# A nanobody against a helical bacterial protein, change by change

The most distinctive feature of this site is a methionine near the end of a helix, a flexible, greasy side chain with polar and acidic neighbors. It belongs to a DUF4363 family protein from Clostridium, and the binder is a nanobody that reaches it mainly through its second and third CDR loops. Nobody measured binding here: the structures and the effects described are all computed, the output of a predictive model.

Target sequence: MTLGILYLVLIFIFFYYGKKNYLQKAKRINKNLEEFNLDILKTYNSLNLNNQSRLLNGLTDIESYYFNSIMDNSFPYSQNINKVQTYMFHLEEIMKKLKILKRKQIKEDSLNNKLSY

Starting nanobody: QVQLVESGGGVVQTGDSLMLSCTVSGHTSSVKTMGWFRQTPRKQREFVAAISWKNGVLIYGNSVKGRFTVSRDNAKNMVYLRMNSLKPEDTAVYFCAVITKPGRRPNLLSSYDYWGQGTQVTVSS

Modelled complex:
Amino acid sequence: MTLGILYLVLIFIFFYYGKKNYLQKAKRINKNLEEFNLDILKTYNSLNLNNQSRLLNGLTDIESYYFNSIMDNSFPYSQNINKVQTYMFHLEEIMKKLKILKRKQIKEDSLNNKLSY
Amino acid sequence: QVQLVESGGGVVQTGDSLMLSCTVSGHTSSVKTMGWFRQTPRKQREFVAAISWKNGVLIYGNSVKGRFTVSRDNAKNMVYLRMNSLKPEDTAVYFCAVITKPGRRPNLLSSYDYWGQGTQVTVSS
């Protein structure tokens, strides 16, 4: 009889600890996601108007949804780790496109300064 | 429902500046983005500029880059379009509009749920 109660307590502890670890991981990943979204917005705002237009025209439909959700402050944060990992994949693709345009802009600005009289 | 009223249109000369205002009323808590569009006869509405309501992120159309600015006053539920260095080709009816759904593209007409009645801007030579 007491061994049955002990097994139920141990089962409860395993599920409690498993749930706690999952939620803590989701919380950490979401904090990193929030910081990444701020970096995306900062990088976008550092582009000149031409390169901002090139970014907006160069995003896929799914990338545009996530990027515009950052801009309009409606990003769909989630406690589901799989959803957060999917978000990170799309956001990394957006950041790659931003960084390409930023490097192009820095190169263009450097060349224009050389050609100035 | 969201209601929009534009003001500040008029007749000006080439090179002048003009500031349009848009007052937002009704269910303003749903507003994500404010946009400005313009239309000449026999053409579809052209995107001018947009600003996100909470973050203040700015998007400008190609034909107005460097000349127009958008600003907001969230306390007054107002958005402004300051137009500098006006040209005759800027002559149009100017509309303000709002997006209430998340993640929509601010430069597409189909993104906007509510529209104002428009205000005429005429730029003479």

Numbering runs sequentially along each chain rather than by an antibody scheme. The methionine is the target's Met71. Beside it lie Asp72, at the helix end, and Asn73 and Ser74 in the loop that follows; Asp61 and Ser64 sit on another helical stretch. In the starting model, the binder's CDR2 lies over Met71, with Ser52 and Asn55 hydrogen bonding to target backbone and Val57 and Ile59 in nonpolar contact. From CDR3, Arg105 pairs with Asp61, Pro106 rests against Met71, and the backbone of Gly103 hydrogen bonds to Asp72. Lys32 in CDR1 lies against Asp72 and Ser74. Each variant below was compared with the running best at that point.

1. The first variant carried two changes, isoleucine in place of Asn55 in CDR2 and histidine in place of Arg105 in CDR3. Asn55 had hydrogen bonded through its side chain to the backbone of the target's Ile70 and Met71, while Arg105 had formed a salt bridge with Asp61 and a hydrogen bond to Ser64. My guess, from the model, is that the pair weakens binding severely, so the start remained the running best. The model could not place the variant reliably. Both changes give up polar or charged groups that had partners, but the pair cannot be split.

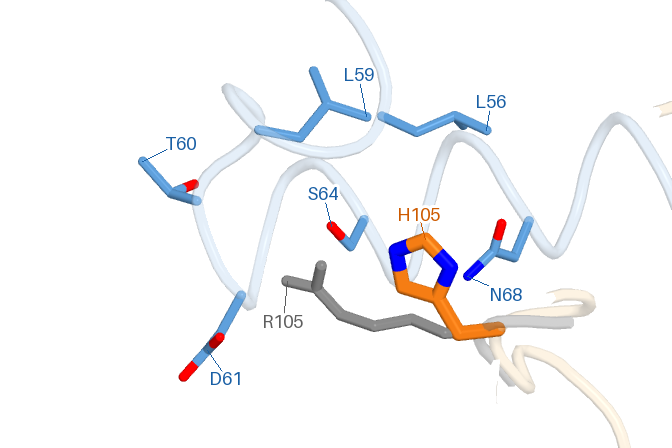
Close-up of histidine in place of Arg105, near the target's Asp61 and Ser64; the old side chain is gray, the new one orange and the target blue. Only one of the repeated predictions is pictured each time, with dashes for its possible hydrogen bonds; the description keeps to bonds found in a majority of the models.

2. Next came serine in place of Gly103, in CDR3. The glycine has no side chain, and its backbone hydrogen bonded to the target's Asp72. Scored against the running best, the serine variant was predicted to be detrimental, and it was set aside. The backbone bond survived, and the serine even gained contacts with Tyr65, Ser69 and Ser74. Elsewhere, the binder's Lys32 lost its contact with Asp72 and Lys65 its contact with Leu49. Those losses may outweigh the gains, though the contacts alone do not settle it.

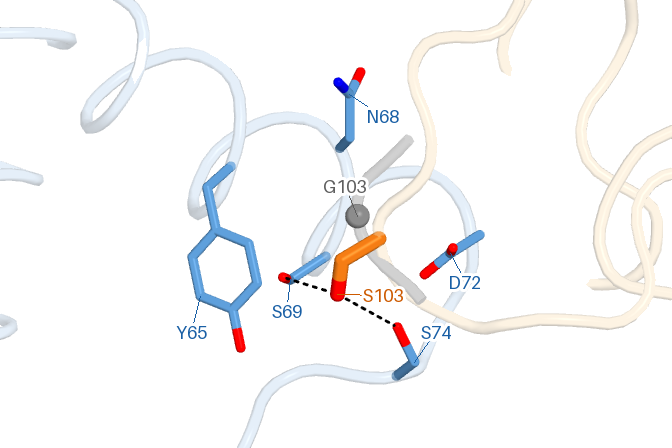
Close-up of serine in place of Gly103, with the target's Tyr65, Ser69, Asp72 and Ser74.

3. This variant had arginine in place of Lys32, in CDR1, where the lysine had lain against the target's Asp72 and Ser74. Introducing arginine was predicted to lower binding to the target, and the lysine was kept. The new side chain made only glancing contact with the same two residues, and the binder's Pro106 lost its contact with Met71. Both side chains are positively charged, so charge alone does not explain the result; the arginine's different size and shape may fit less well here.

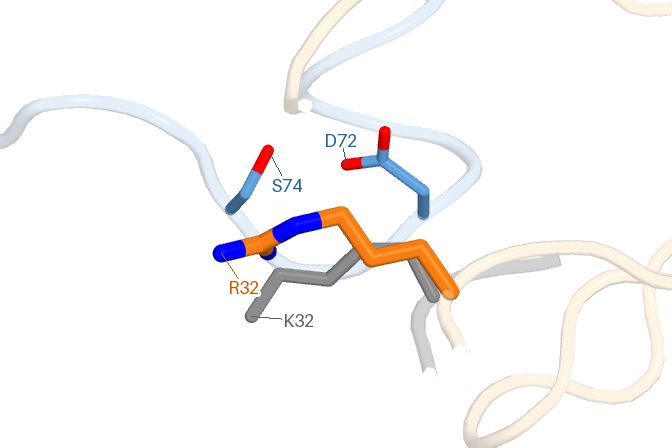
Close-up of arginine in place of Lys32, with the target's Asp72 and Ser74.

4. Two changes came together: histidine in place of Thr33, in CDR1, and leucine in place of Ile59, in CDR2. Thr33 had only grazed the target's Asp72, whereas Ile59 had been in nonpolar contact with Met71. The double variant was a drop, modelled to bind the target far worse, and neither change was carried forward. Its placement was too uncertain for new contacts to be read. The histidine is much larger than threonine and the leucine is branched differently from isoleucine, but nothing here separates their effects.

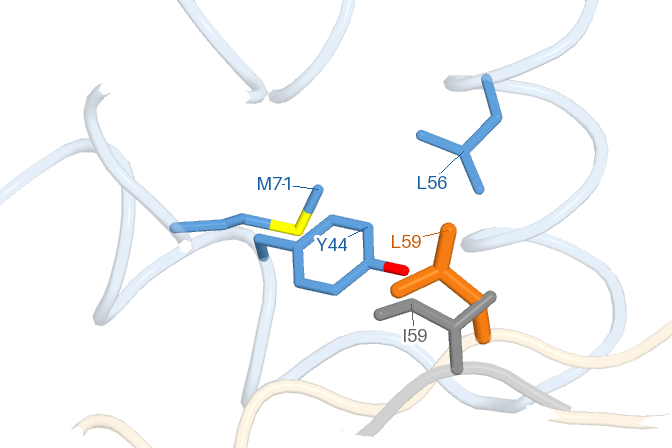
Close-up of leucine in place of Ile59, with the target's Tyr44, Leu56 and Met71.

5. Aspartate in place of Pro106 was a single change in CDR3. The proline had rested against the target's Met71, one nonpolar surface on another. My guess, again from the model, is that the aspartate weakens binding by a large margin; the proline stayed. No trustworthy placement came out, so there are no new contacts to describe. The likely reason is that a charged side chain is a poor partner for methionine.

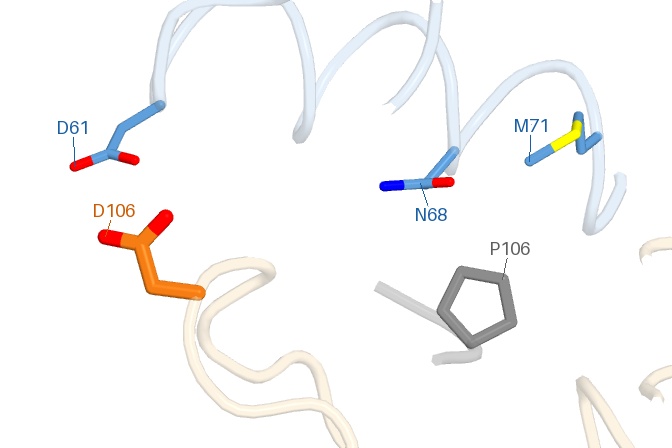
Close-up of aspartate in place of Pro106, laid onto the earlier design's pose, with the target's Asp61, Asn68 and Met71.

6. Here isoleucine replaced two neighbors in CDR3, Pro102 and Gly103. Pro102 had touched the target's Tyr65, Ser69, Asp72 and Ser74 only lightly, and Gly103 had supplied its backbone hydrogen bond to Asp72. Scored as a pair, the isoleucines were predicted to be strongly detrimental, and both original residues were retained. The model gave no dependable position for the variant. A bulky side chain where glycine had none may crowd the loop against the target, but the change at Pro102 could share the blame.

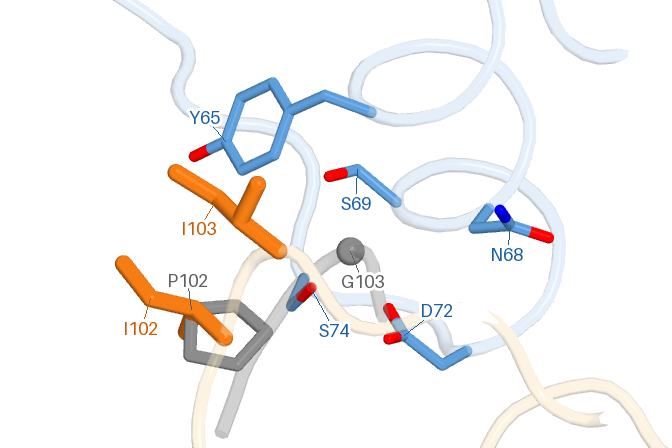
Close-up of isoleucine in place of Pro102 and Gly103, laid onto the earlier design's pose, with the target's Tyr65, Ser69, Asp72 and Ser74.

7. Threonine in place of Ser52 was a small change in CDR2. The serine's side chain had hydrogen bonded to the backbone of the target's Met71. Introducing threonine was predicted to raise binding to the target, and this variant became the running best. The hydrogen bond remained, and the new side chain also lay against Met71 and Asp72. The binder's Val57 gained contact with Tyr44, while Lys65 lost Leu49. Threonine keeps serine's hydroxyl and adds a methyl group, which probably accounts for the extra contact.

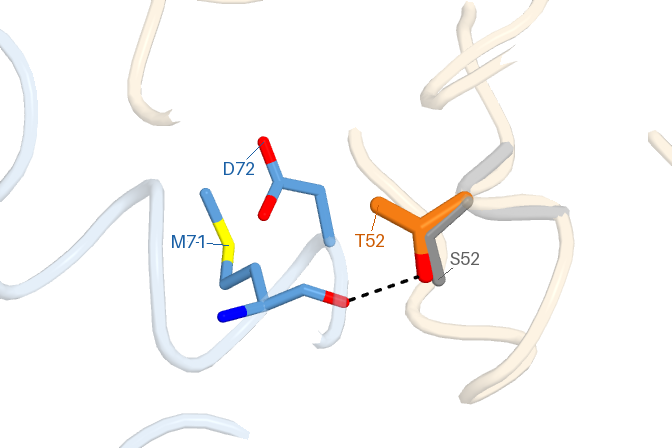
Close-up of threonine in place of Ser52, with the target's Met71 and Asp72.

8. With Thr52 now in place, the next variant put valine there and lysine in place of Arg105. Thr52 had bonded to the backbone of Met71 and lain against Met71 and Asp72; Arg105 had held its salt bridge with Asp61 and hydrogen bonds to Ser64 and the backbone of Leu59. The double variant was a drop, expected to bind the target far worse, so Thr52 and Arg105 both stayed. Its pose was unreliable. Valine lacks threonine's hydroxyl, and lysine keeps arginine's charge but has fewer groups for hydrogen bonding; either loss could matter.

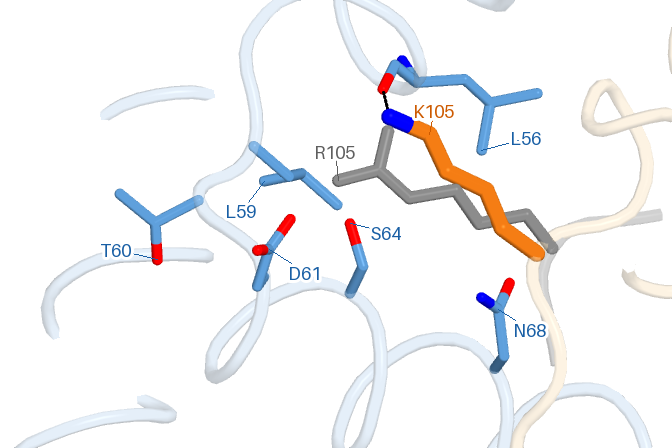
Close-up of lysine in place of Arg105, with the target's Leu59, Asp61 and Ser64.

9. Another pair followed: asparagine in place of Lys32, in CDR1, and phenylalanine in place of Pro102, in CDR3. In the running best, Lys32 lay against the target's Asp72, and Pro102 made only light contact around Tyr65, Ser69, Asp72 and Ser74. My guess, on the model's evidence, is that the pair weakens binding greatly, and neither change was kept. No new contacts could be assigned with confidence. Asparagine gives up a positive charge beside an aspartate, and phenylalanine brings a large ring; the two effects remain entangled.

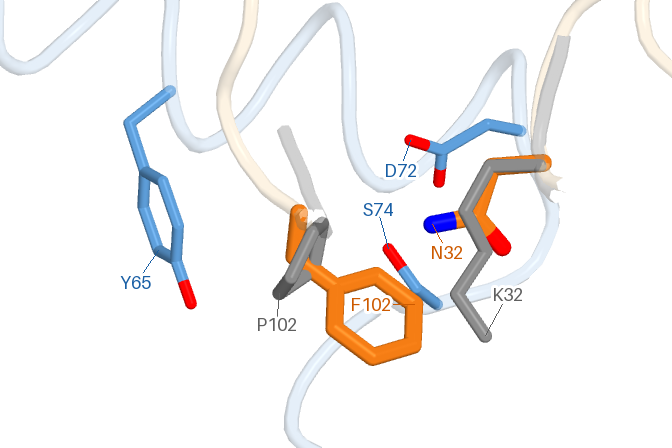
Close-up of asparagine in place of Lys32 and phenylalanine in place of Pro102, laid onto the earlier design's pose, with the target's Tyr65, Asp72 and Ser74.

10. Lysine in place of Leu58 tested the edge of CDR2, where the leucine had only brushed the target's Tyr44 and Gln52. Scored alone, the lysine was predicted to be inconsequential, and the running best kept its leucine. The new side chain brushed the same two residues just as lightly. With so little contact before or after, even a switch from nonpolar to charged probably had little to act on.

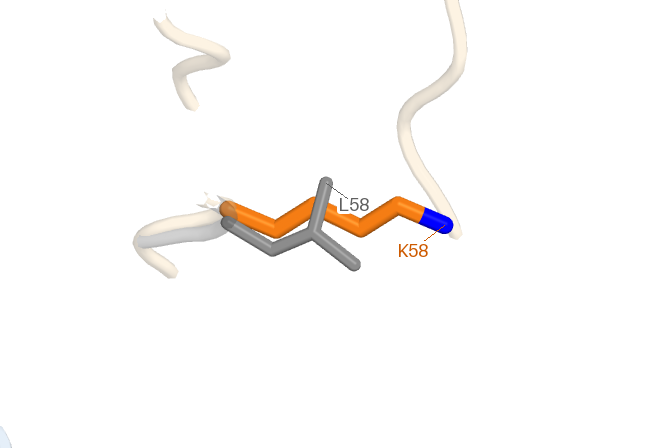
Close-up of lysine in place of Leu58, with no target residue close enough to be drawn.

11. Glutamine in place of Pro106 returned to the CDR3 position that rests against the target's Met71. Introducing glutamine was predicted to lower binding to the target by a large margin, and the proline was retained. The model again failed to settle on a pose. Glutamine is uncharged, so a charge is not needed to cause trouble at this position; polarity against the methionine is a plausible common factor with aspartate.

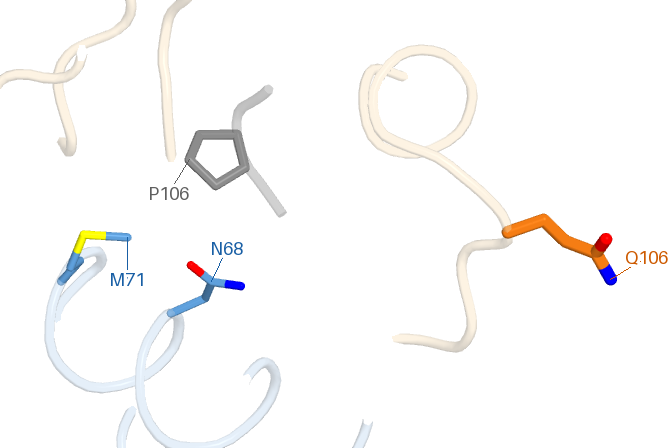
Close-up of glutamine in place of Pro106, laid onto the earlier design's pose, with the target's Asn68 and Met71.

12. This variant combined arginine in place of Asn55 with lysine in place of Leu58, both in CDR2. Asn55 had hydrogen bonded to the backbone of Ile70 and Met71 and lain against Asn73; Leu58 had hardly met the target. The double variant was a keeper, predicted to bind the target better, and both changes were carried forward. Arg55 bonded to the backbone of Ile70 and to Asn73, and lay along Met71 and Asn73. Lys58 stayed peripheral, and Val57 lost Tyr44. Since the lysine alone had made no difference, the gain probably came from the longer reach of Arg55, though the two may act together.

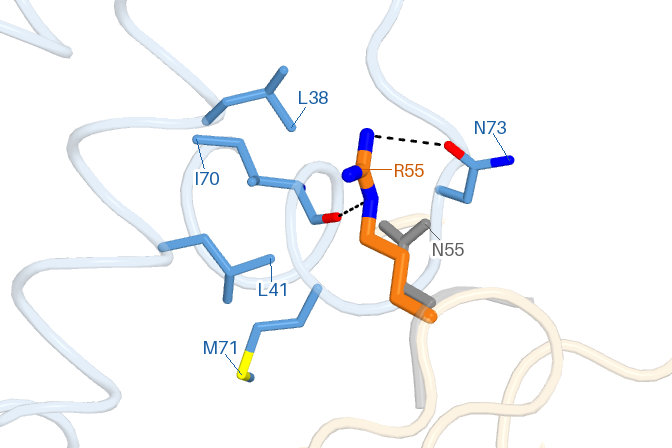
Close-up of arginine in place of Asn55, with the target's Ile70, Met71 and Asn73.

13. Valine then replaced both Gly103 and Pro106, in CDR3. The glycine's backbone had bonded to the target's Asp72, and the proline had covered part of Met71. My guess, by the model's reckoning, is that the two valines weaken binding severely; the running best was unchanged. Its pose could not be trusted. Valine is nonpolar, so polarity cannot be the fault this time; added bulk at Gly103 or the loss of proline's rigid ring may be, and the pair does not say which.

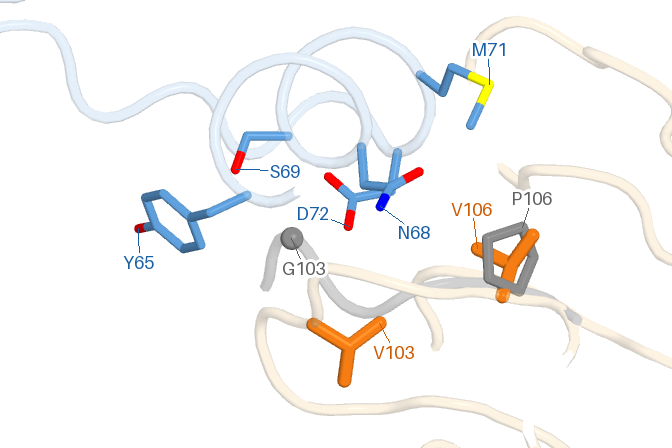
Close-up of valine in place of Gly103 and Pro106, laid onto the earlier design's pose, with the target's Met71 and Asp72.

14. Serine in place of Arg55 was paired with lysine in place of Arg105. Arg55 had bonded to the backbone of Ile70 and to Asn73, with further contact along Met71; Arg105 had bridged to Asp61 and bonded to Ser64. Scored together, the changes were predicted to be strongly detrimental, and both arginines stayed. Ser55 bonded only to the backbone of Met71. Lys105 kept the salt bridge but lost the hydrogen bond to Ser64. Both new side chains offer less hydrogen bonding than arginine, and the shares of blame are unknown.

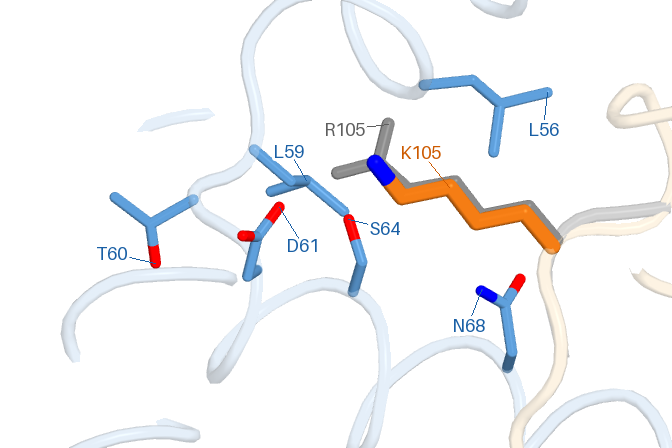
Close-up of lysine in place of Arg105, with the target's Asp61 and Ser64.

15. Threonine in place of Arg55 tested that CDR2 position by itself, against the same arginine contacts with Ile70, Met71 and Asn73. Introducing threonine was predicted to lower binding to the target, and the arginine was kept. Thr55 bonded to the backbone of Met71 and touched Asn73, but the bonds to Ile70 and Asn73 were gone. The shorter side chain probably cannot span the same stretch of target.

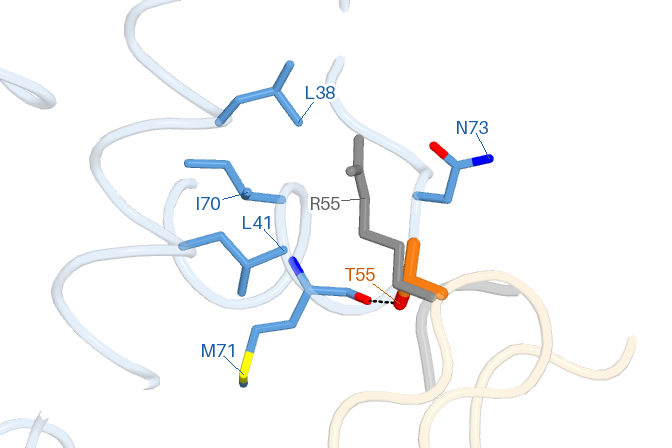
Close-up of threonine in place of Arg55, with the target's Ile70, Met71 and Asn73.

16. The last variant had valine in place of Thr52 and leucine in place of Arg55. Thr52 had bonded to the backbone of Met71, and Arg55 to the backbone of Ile70 and to Asn73. The double variant was a drop, computed to bind the target far worse, and neither change was adopted. Val52 still lay against Met71 and Asp72, and Leu55 against Met71, but all those side-chain hydrogen bonds were missing. Small gains by Ile59 and Lys65 came with losses by Lys32 and Val57. Nonpolar contact alone probably does not replace the lost bonds, though the two positions cannot be judged separately.

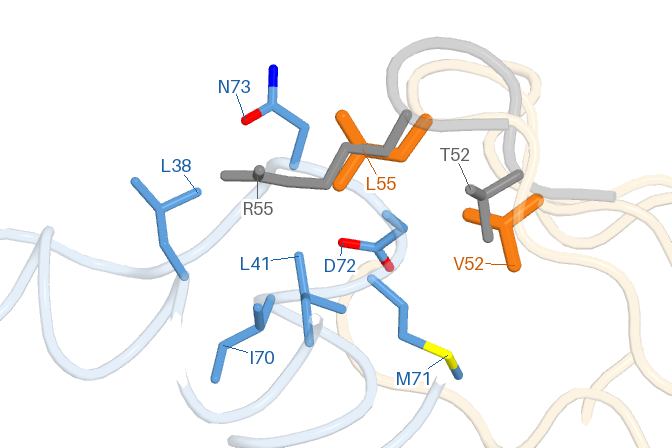
Close-up of valine in place of Thr52 and leucine in place of Arg55, with the target's Ile70, Met71, Asp72 and Asn73.

The overall best was therefore the variant with Arg55 and Lys58 added to the earlier Thr52. It was predicted to bind far better than the start, with moderate confidence in its modelled interface.

Final nanobody: QVQLVESGGGVVQTGDSLMLSCTVSGHTSSVKTMGWFRQTPRKQREFVAAITWKRGVKIYGNSVKGRFTVSRDNAKNMVYLRMNSLKPEDTAVYFCAVITKPGRRPNLLSSYDYWGQGTQVTVSS

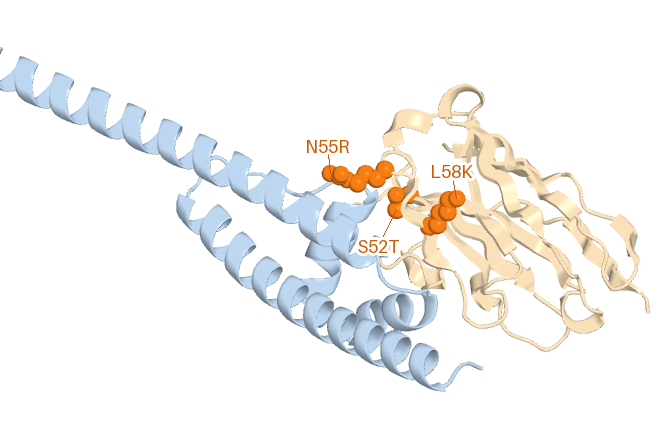
The whole final complex, with the target pale blue, the binder pale orange and the side chains that differ from the start shown as orange spheres.

What this target wants, as far as the predictions go, is a binder that covers Met71 while satisfying the polar groups around it. In CDR2, they favor threonine at position 52, a small side chain with both a hydroxyl and a methyl; valine there appeared only in failing pairs. At position 55 they favor a long side chain that can hydrogen bond, as arginine does with Ile70 and Asn73. Threonine was worse on its own, and serine and leucine did badly in company. Position 58 looks tolerant.

In CDR3, the predictions favor proline at 106 against Met71. Aspartate and glutamine each failed alone, so polar replacements are best avoided, while valine was tried only alongside another change. Glycine is favored at 103: serine alone was worse, and larger side chains failed in pairs. Arginine at 105 is the consistent partner for Asp61 and Ser64, but histidine and lysine were never tested there by themselves. In CDR1, lysine at 32 suits Asp72 better than arginine did, and asparagine remains unproven because it came with a second change. Positions 33, 59 and 102 were changed only in pairs, so their own preferences are still open.